User: A phenylalanine at the end of a target helix lies against both chains of this antibody Fv. The target is a DUF1659 domain-containing protein from Clostridium. How is it held?

Target: MAITRIQTGCTLAIEVQKGEDKLGDPIYTKKNFSSVNPKRTPEEVFEVAQAFEKIFANDCKNYFITDISKLMQEED

Starting Fv: VH: QVQLVQSGAEVKKPGASVKVSCKASGYTSGVYADNWVRQAPGQGLEWMGLILPNFGLTNYAQKLQGRVTMTTDTSTSTAYMELRSLRSDDTAVYYCARIEDPTGIRYWGQGTLVTVSS VL: DIQMTQSPSSLSASVGDRVTITCKASQNINSYLGWYQQKPGKAPKRLIYSASSLESGVPSRFSGSGSGTEFTLTISNLQPEDFATYYCQQYNDLPFTFGQGTKLEIK

In silico complex, binder last:
């Protein structure tokens, strides 16, 4: 019995600065983008993050890729 | 100077789909985001979502999630917005609107009236 | 989501008046706020970006101020062509959001 992994979703989350707390430390939030091509390299994903920074004024901290896959048992 | 020219008005029945196009002309400096904004008759502006054309990445308003698809054809400098399962309260003027730098939306298309009536 | 609340919803004023429209954000949006003018049957036109920067070609009688959560658009020496609806829009966070609009009527 072969078990296969079928990718069902891929999102990019960009952690951006929303403001500061009362101590002056940055507060961050995540902005999500759908339809990330799962075959993209880390370099290509980083280019997207850099484009986001050029278009939107938010300071970016971290970048996250979330892959969601379904595990399926192949039928004979 | 970027000019955004949209496709013409459409009349649709409930349950149908509509796809509005937005063609950009003039100089563009590389990276940009195309937004879609709609305005029901007598109402305010409602942001629908945006797309980063070079990457195909989208962010949709939660209200429209599952019914809207935004795409681009970078070879023709054209953005598209498709809204499915139309209802009468989707009657609105639909605008494309472009961000090219961190100052926000600067350029607007002329608008496309979509009327949904039985 | 960041809610933008404009006040007033409508106002009437005379030519030559000074009017102020207020926009309040439900969260800190720094200075990432634009002001737009829309005349009937037309697309919105940007007046102000980054809360206080005047768009090229817009008369200097328009000014914007504020940061954080409270912003104002001021129109001095009101002219007949200033009859329109005005919207604020935040672009600090996705989803971007607009105020509900302020209709300015000229007496």
């Amino acid at each position: 019995m072969a078990i296969t992994r079928i990718q069902t979703g891929c999102t990019l989350a960009i952690e951006v600065q929303k403001g500061e707390d009362k101590l002056g430390d940055p507060i961050y939030t995540k902005k999500n983008f759908s339809s990330v091509n799962p075959k993209r390299t880390p370099e290509e994903v980083f280019e997207v993050a850099q484009a986001f920074e050029k278009i939107f004024a938010n300071d970016c901290k971290n970048y996250f890729i979330t892959d969601i896959s379904k595990l399926m048992q192949e039928e004979d | 100077q970027v000019q955004l020219v949209q496709s013409g008005a459409e009349v649709k029945k409930p349950g149908a789909s509509v796809k509005v196009s937005c063609k950009a002309s003039g100089y563009t400096s590389g990276v940009y985001a195309d937004n879609w904004v709609r305005q029901a008759p007598g109402q305010g502006l409602e942001w629908m979502g945006l797309i980063l054309p070079n990457f195909g990445l989208t962010n949709y308003a939660q209200k429209l999630q599952g019914r809207v698809t935004m795409t681009t054809d970078t070879s023709t400098s054209t953005a598209y917005m498709e809204l499915r399962s139309l209802r009468s309260d989707d009657t609105a003027v639909y605008y494309c609107a472009r961000i090219e730098d961190p100052t926000g939306i600067r350029y607007w298309g002329q608008g496309t009236l979509v009327t949904v009536s039985s | 989501d960041i809610q933008m609340t404009q006040s007033p919803s409508s106002l009437s004023a005379s030519v030559g008046d000074r009017v102020t429209i207020t926009c309040k954000a439900s969260q800190n949006i720094n200075s990432y706020l634009g002001w737009y003018q829309q005349k009937p049957g037309k697309a919105p036109k940007r007046l102000i970006y980054s809360a206080s920067s005047l768009e090229s070609g817009v008369p200097s009688r328009f000014s914007g101020s504020g940061s954080g959560t409270e912003f104002t658009l001021t129109i001095s020496n009101l002219q007949p062509e200033d009859f329109a609806t005005y919207y604020c829009q935040q672009y600090n966070d996705l989803p971007f959001t607009f105020g509900q609009g302020t209709k300015l009527e000229i007496k």

Advisor: The structures are models, so every effect on binding is a prediction, not a measurement. Numbering is sequential along each chain; residues without VH or VL belong to the target.

That phenylalanine, Phe56, sits against VH Leu50 and VL Phe96. CDR-H2 covers Phe33, Val36 and Val48, while VL reaches Lys18 and Lys31. Each mutant is made from and compared with the incumbent, the best design so far.

User: What does VL Asp93→Ala do?

Advisor: It ranks worse. This CDR-L3 aspartate rests against Lys31, and removing a negative charge beside a lysine may be costly, though the mutant has no reliable pose to confirm that.

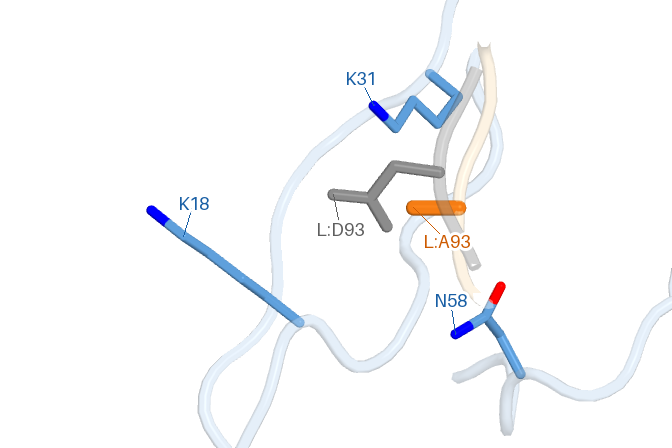
VL Asp93→Ala near Lys18, Lys31 and Asn58, with the old side chain gray, the new orange and target residues blue. Each close-up shows one of several predicted models, with close polar atoms joined by dashes; only those that persist from model to model count as bonds in the text.

User: And VH Ala33→Tyr + VH Phe55→Pro + VL Asp93→Glu + VL Leu94→Phe?

Advisor: A large predicted loss. In the incumbent, VH Ala33 grazes Ile55 and Phe56, VH Phe55 covers Arg40 and Val48, and the two VL residues meet Lys31 and Phe33. Crowding or a proline-distorted loop could be responsible, but the mutant's placement is uncertain.

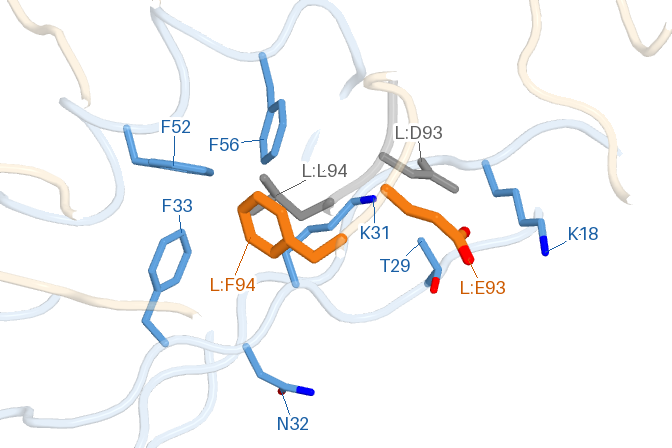
VL Leu94→Phe and VL Asp93→Glu near Lys31, Phe33 and Phe56.

User: What about VH Tyr32→Leu + VH Leu57→Tyr + VH Thr58→Gly + VL Asn92→Asp?

Advisor: Predicted binding is much stronger, and this becomes the incumbent. The pose shifts. VH Leu32 lies against Lys54 and Ile55, where tyrosine only brushed Ile55. VH Tyr57 keeps leucine's hydrophobic partners, adds Phe52 and hydrogen-bonds to the Ser34 backbone, while VH Gly58 gives up threonine's bond there. VL Asp92 trades a hydrogen bond with Asn58 for a Lys18 salt bridge and a backbone bond to Lys31. This mutant alone cannot apportion the credit.

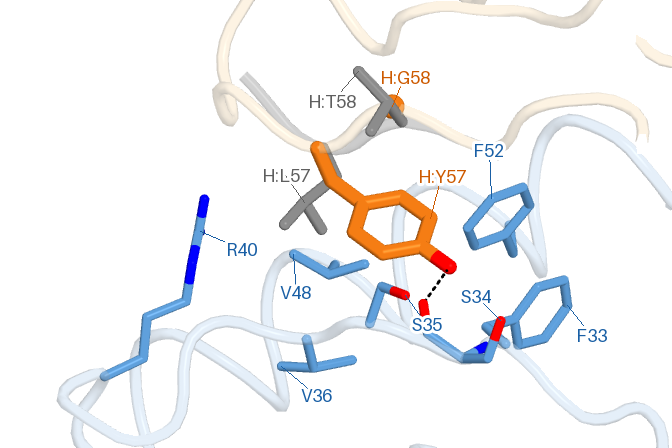
VH Leu57→Tyr and VH Thr58→Gly near Phe33, Ser34 and Phe52, with the old binder laid onto the new pose.

User: Does VL Tyr91→Phe matter?

Advisor: It ranks about level, so the incumbent stays. Either ring only skims Phe56, suggesting the hydroxyl adds little, although VL Tyr32 loses its bond to the Phe56 backbone.

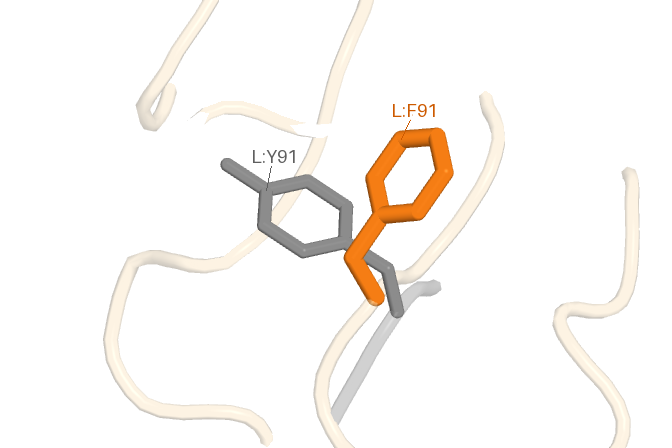
VL Tyr91→Phe, with no target residue close enough to draw.

User: How does VH Tyr57→Leu fare?

Advisor: It ranks far worse, with no dependable pose. This lone reversion shows that the incumbent relies on the tyrosine, probably because it combines a ring for the hydrophobic patch with a hydroxyl for Ser34.

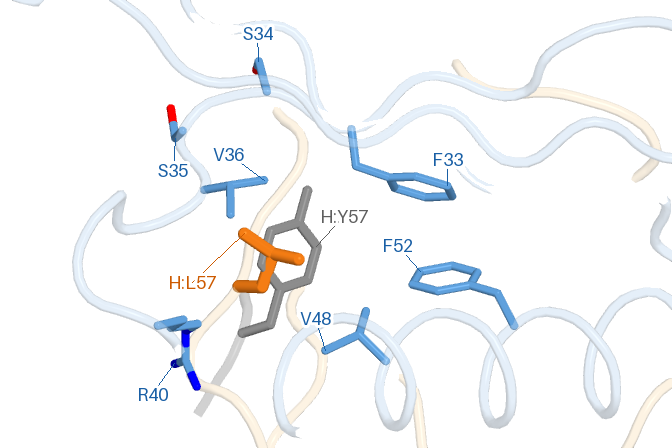
VH Tyr57→Leu beside Phe33, Ser34, Val36, Val48 and Phe52.

User: And VL Tyr32→Asn, in CDR-L1?

Advisor: The swap is computed to be unfavorable. Asparagine hydrogen-bonds to Asn58 but loses tyrosine's bond to the Phe56 backbone, perhaps for lack of reach. A new salt bridge between VL Asp93 and Lys31 does not compensate.

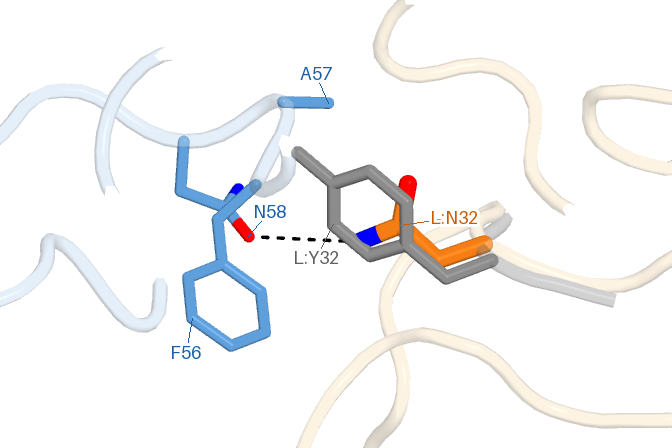
VL Tyr32→Asn beside Phe56, Ala57 and Asn58.

User: What happens with VH Leu32→Phe + VL Tyr32→Trp + VL Tyr91→Phe + VL Leu94→Asn?

Advisor: They are predicted to impair binding severely, and no trustworthy pose emerges. Larger rings replace the residues meeting Ile55 and the Phe56 backbone, and a polar amide replaces the leucine against Phe33, Phe52 and Phe56. Any of these could hurt; only VL Tyr91→Phe is known to be neutral alone.

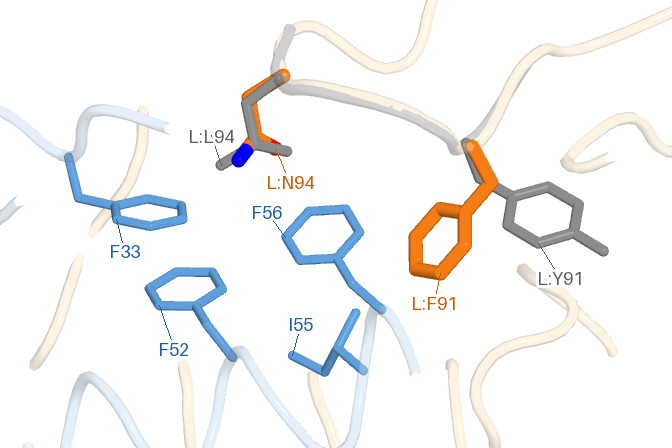
VL Leu94→Asn and VL Tyr91→Phe near Phe33, Phe52 and Phe56, with the mutant laid onto the earlier pose.

User: What of VH Leu50→Ile?

Advisor: Predicted binding is essentially unchanged, and leucine stays. Isoleucine does not maintain the contact with Phe52, so that contact seems dispensable.

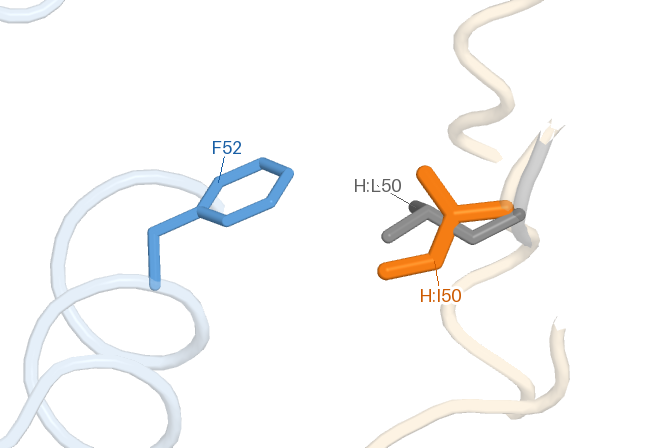
VH Leu50→Ile beside Phe52.

User: And VH Gly56→Trp?

Advisor: A predicted gain, making this the incumbent. Glycine hardly reaches Arg40, whereas tryptophan spreads across Val36, Asn37, Arg40, Glu44, Val45 and Val48. Its broad ring likely buries surface left open between a target loop and helix, outweighing the lost backbone bond from VH Phe55 to Arg40.

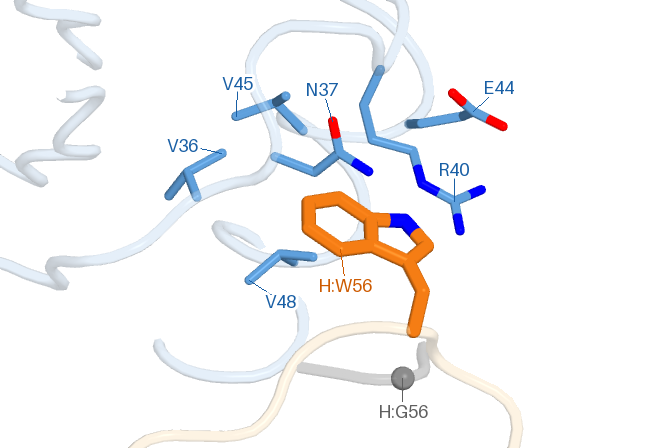
VH Gly56→Trp among Val36, Asn37, Arg40, Glu44, Val45 and Val48.

User: How about VH Trp56→Gly + VH Gly58→Thr + VL Asp92→Ala + VL Leu94→Phe?

Advisor: This ranks far worse and cannot be placed with confidence. It removes the tryptophan's packing and the aspartate, which by now pairs with both Lys18 and Lys31. It also restores threonine at a position without steady contact and enlarges the residue against Phe33 and Phe52. The effects cannot be separated.

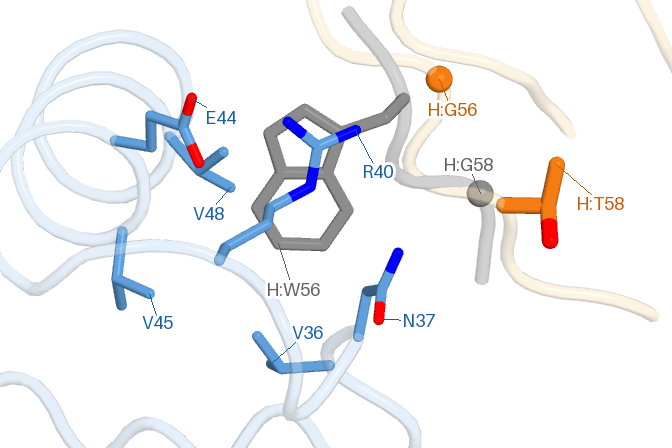
VH Trp56→Gly and VH Gly58→Thr near Val36, Arg40 and Val48.

User: What does VH Leu50→Arg do?

Advisor: Predicted binding is much weaker. Without a reliable pose the cause is an inference: since isoleucine loses the Phe52 contact harmlessly, the trouble is probably a long, charged side chain in hydrophobic surroundings.

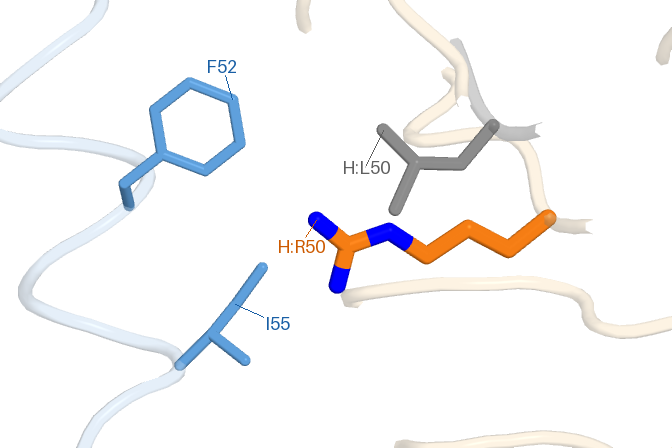
VH Leu50→Arg near Phe52 and Ile55.

User: And VH Asn54→His + VH Trp56→Gly + VH Tyr57→Leu + VL Asp92→Asn?

Advisor: The set is computed to be strongly unfavorable, and its pose is unresolved. VH Asn54 has no steady contact to lose, but the other swaps remove the rings covering Val36 and Val48 and the charge facing the lysines. The earlier single swaps suggest that losing the rings could suffice.

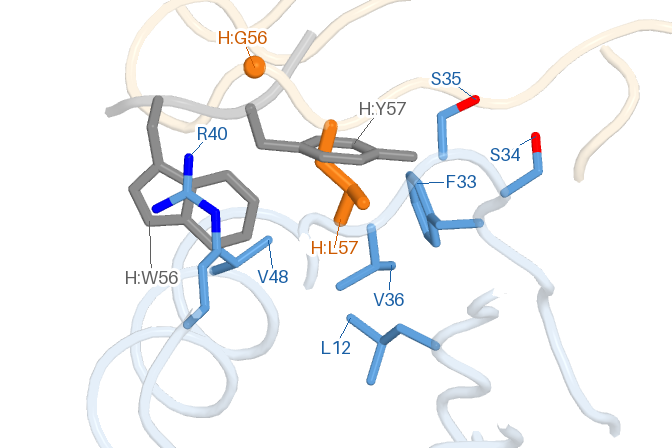
VH Tyr57→Leu and VH Trp56→Gly near Phe33, Val36, Arg40 and Val48.

User: How does VH Trp56→Gln compare?

Advisor: It ranks worse. Glutamine makes a backbone hydrogen bond to Arg40 but loses tryptophan's broad packing, presumably being too slim and polar to cover the valines.

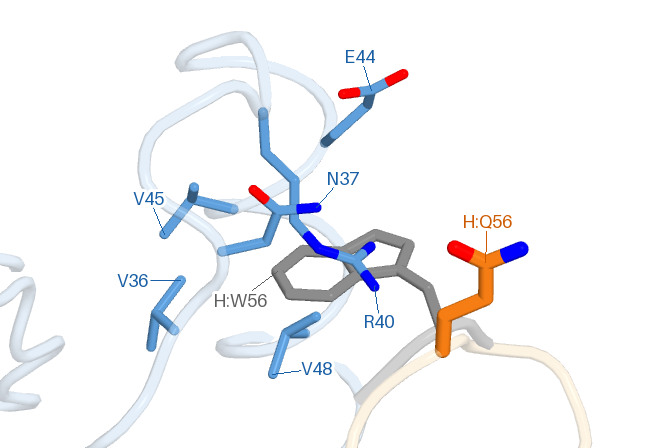
VH Trp56→Gln near Val36, Arg40, Val45 and Val48.

User: And VH Tyr57→Met?

Advisor: The predicted loss is large. Methionine still meets Phe33, Val36, Val48 and Phe52, but neither touches nor hydrogen-bonds to Ser34, and some contacts elsewhere change. As with leucine, hydrophobicity alone seems insufficient, though ring and hydroxyl are lost together.

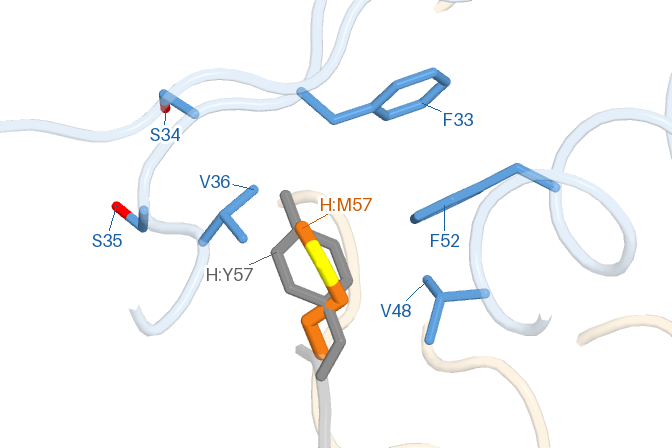
VH Tyr57→Met beside Phe33, Ser34, Val36, Val48 and Phe52.

User: What about VH Leu32→Val + VH Tyr57→Ser + VL Tyr32→His + VL Asp93→Leu?

Advisor: Together they rank far worse. VH Val32 scarcely reaches Ile55, and VH Ser57 leaves the hydrophobic patch, only brushing Ser35. VL His32 rests on Ala57 without tyrosine's bonds to Phe56 and Asn58, while VL Leu93 adds packing against Lys18 and Lys31. Losing VH Tyr57 is a likely contributor, given the single swaps there.

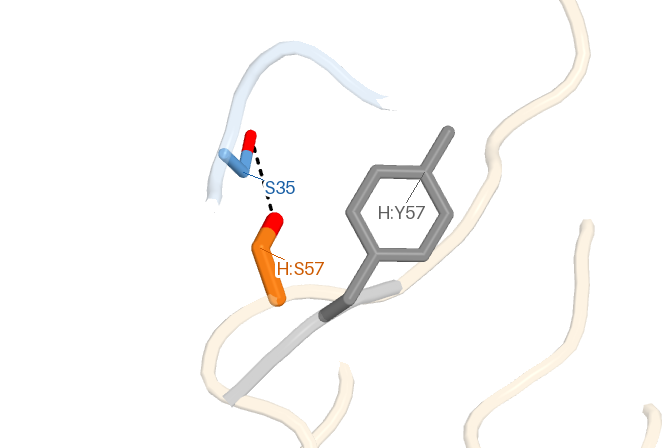
VH Tyr57→Ser near Ser35, with the old binder laid onto the new pose.

User: And VH Leu50→Met + VH Phe55→Tyr + VL Tyr91→Asn + VL Asp92→Thr?

Advisor: Predicted binding is weaker. VH Met50 keeps Phe52, VH Tyr55 adds Val48 to its Glu47 and Ala51 contacts, and VL Asn91 remains marginal at Phe56. VL Thr92 keeps the backbone bond to Lys31 but loses both salt bridges, a plausible though unisolated cause, even with VL Asp93 now pairing with Lys31.

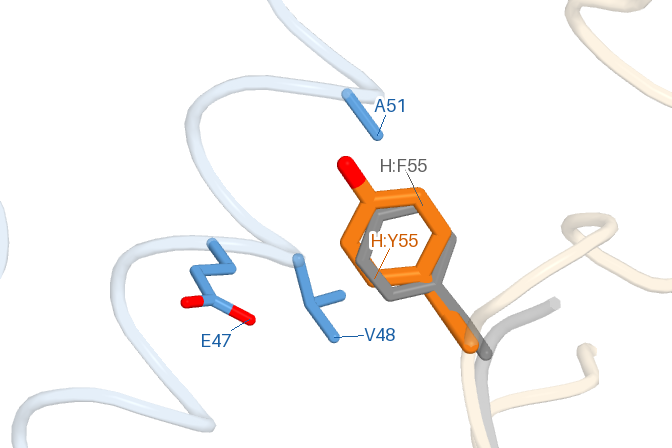
VH Phe55→Tyr beside Glu47, Val48 and Ala51.

User: What does VH Trp56→Lys do?

Advisor: It is predicted to impair binding. Lysine gains a salt bridge with Glu47 and a backbone bond to Arg40 but gives up the ring's packing. With glycine and glutamine also trailing tryptophan, surface coverage appears to matter more here than polar bonds.

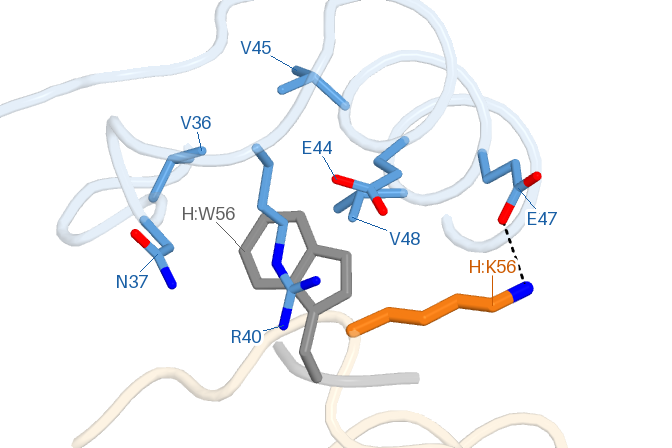
VH Trp56→Lys near Arg40, Glu44, Glu47 and Val48.

User: Which design is best overall?

Advisor: The one carrying VH Tyr32→Leu + VH Gly56→Trp + VH Leu57→Tyr + VH Thr58→Gly + VL Asn92→Asp. It ranks far better than the start, with moderate confidence in its predicted interface.

Final Fv: VH: QVQLVQSGAEVKKPGASVKVSCKASGYTSGVLADNWVRQAPGQGLEWMGLILPNFWYGNYAQKLQGRVTMTTDTSTSTAYMELRSLRSDDTAVYYCARIEDPTGIRYWGQGTLVTVSS VL: DIQMTQSPSSLSASVGDRVTITCKASQNINSYLGWYQQKPGKAPKRLIYSASSLESGVPSRFSGSGSGTEFTLTISNLQPEDFATYYCQQYDDLPFTFGQGTKLEIK

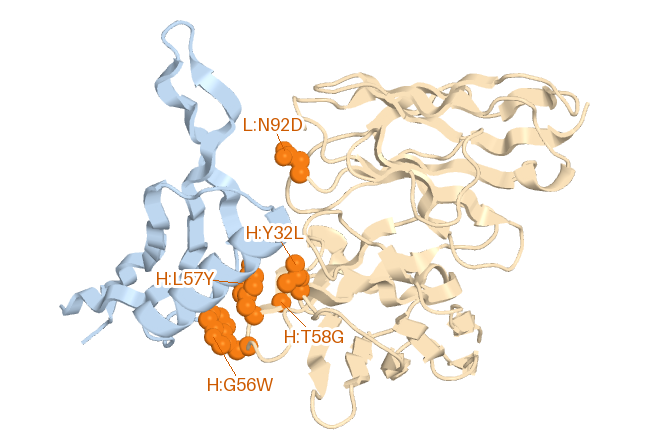
The final complex, target pale blue and binder pale orange, with side chains that differ from the start as orange spheres.

User: So what does this target want from a binder?

Advisor: The predictions favor two neighboring aromatics in CDR-H2: VH Tyr57, covering Phe33, Val36, Val48 and Phe52 while bonding to the Ser34 backbone, and VH Trp56, filling the surface around Arg40 and Val45. They also favor VL Tyr32 over asparagine near Phe56.

An acid at VL position 92 facing Lys18 and Lys31, and leucines at VH position 32 against Ile55 and VL position 94 against Phe33 and Phe52, look suitable, but that evidence comes only from combined swaps. VL position 91 tolerates phenylalanine, and VH position 50 isoleucine.

The predictions disfavor arginine at VH position 50, alanine at VL position 93 in the starting pose, and trading either VH Trp56 or VH Tyr57 for a smaller or more flexible side chain, even one that adds a salt bridge.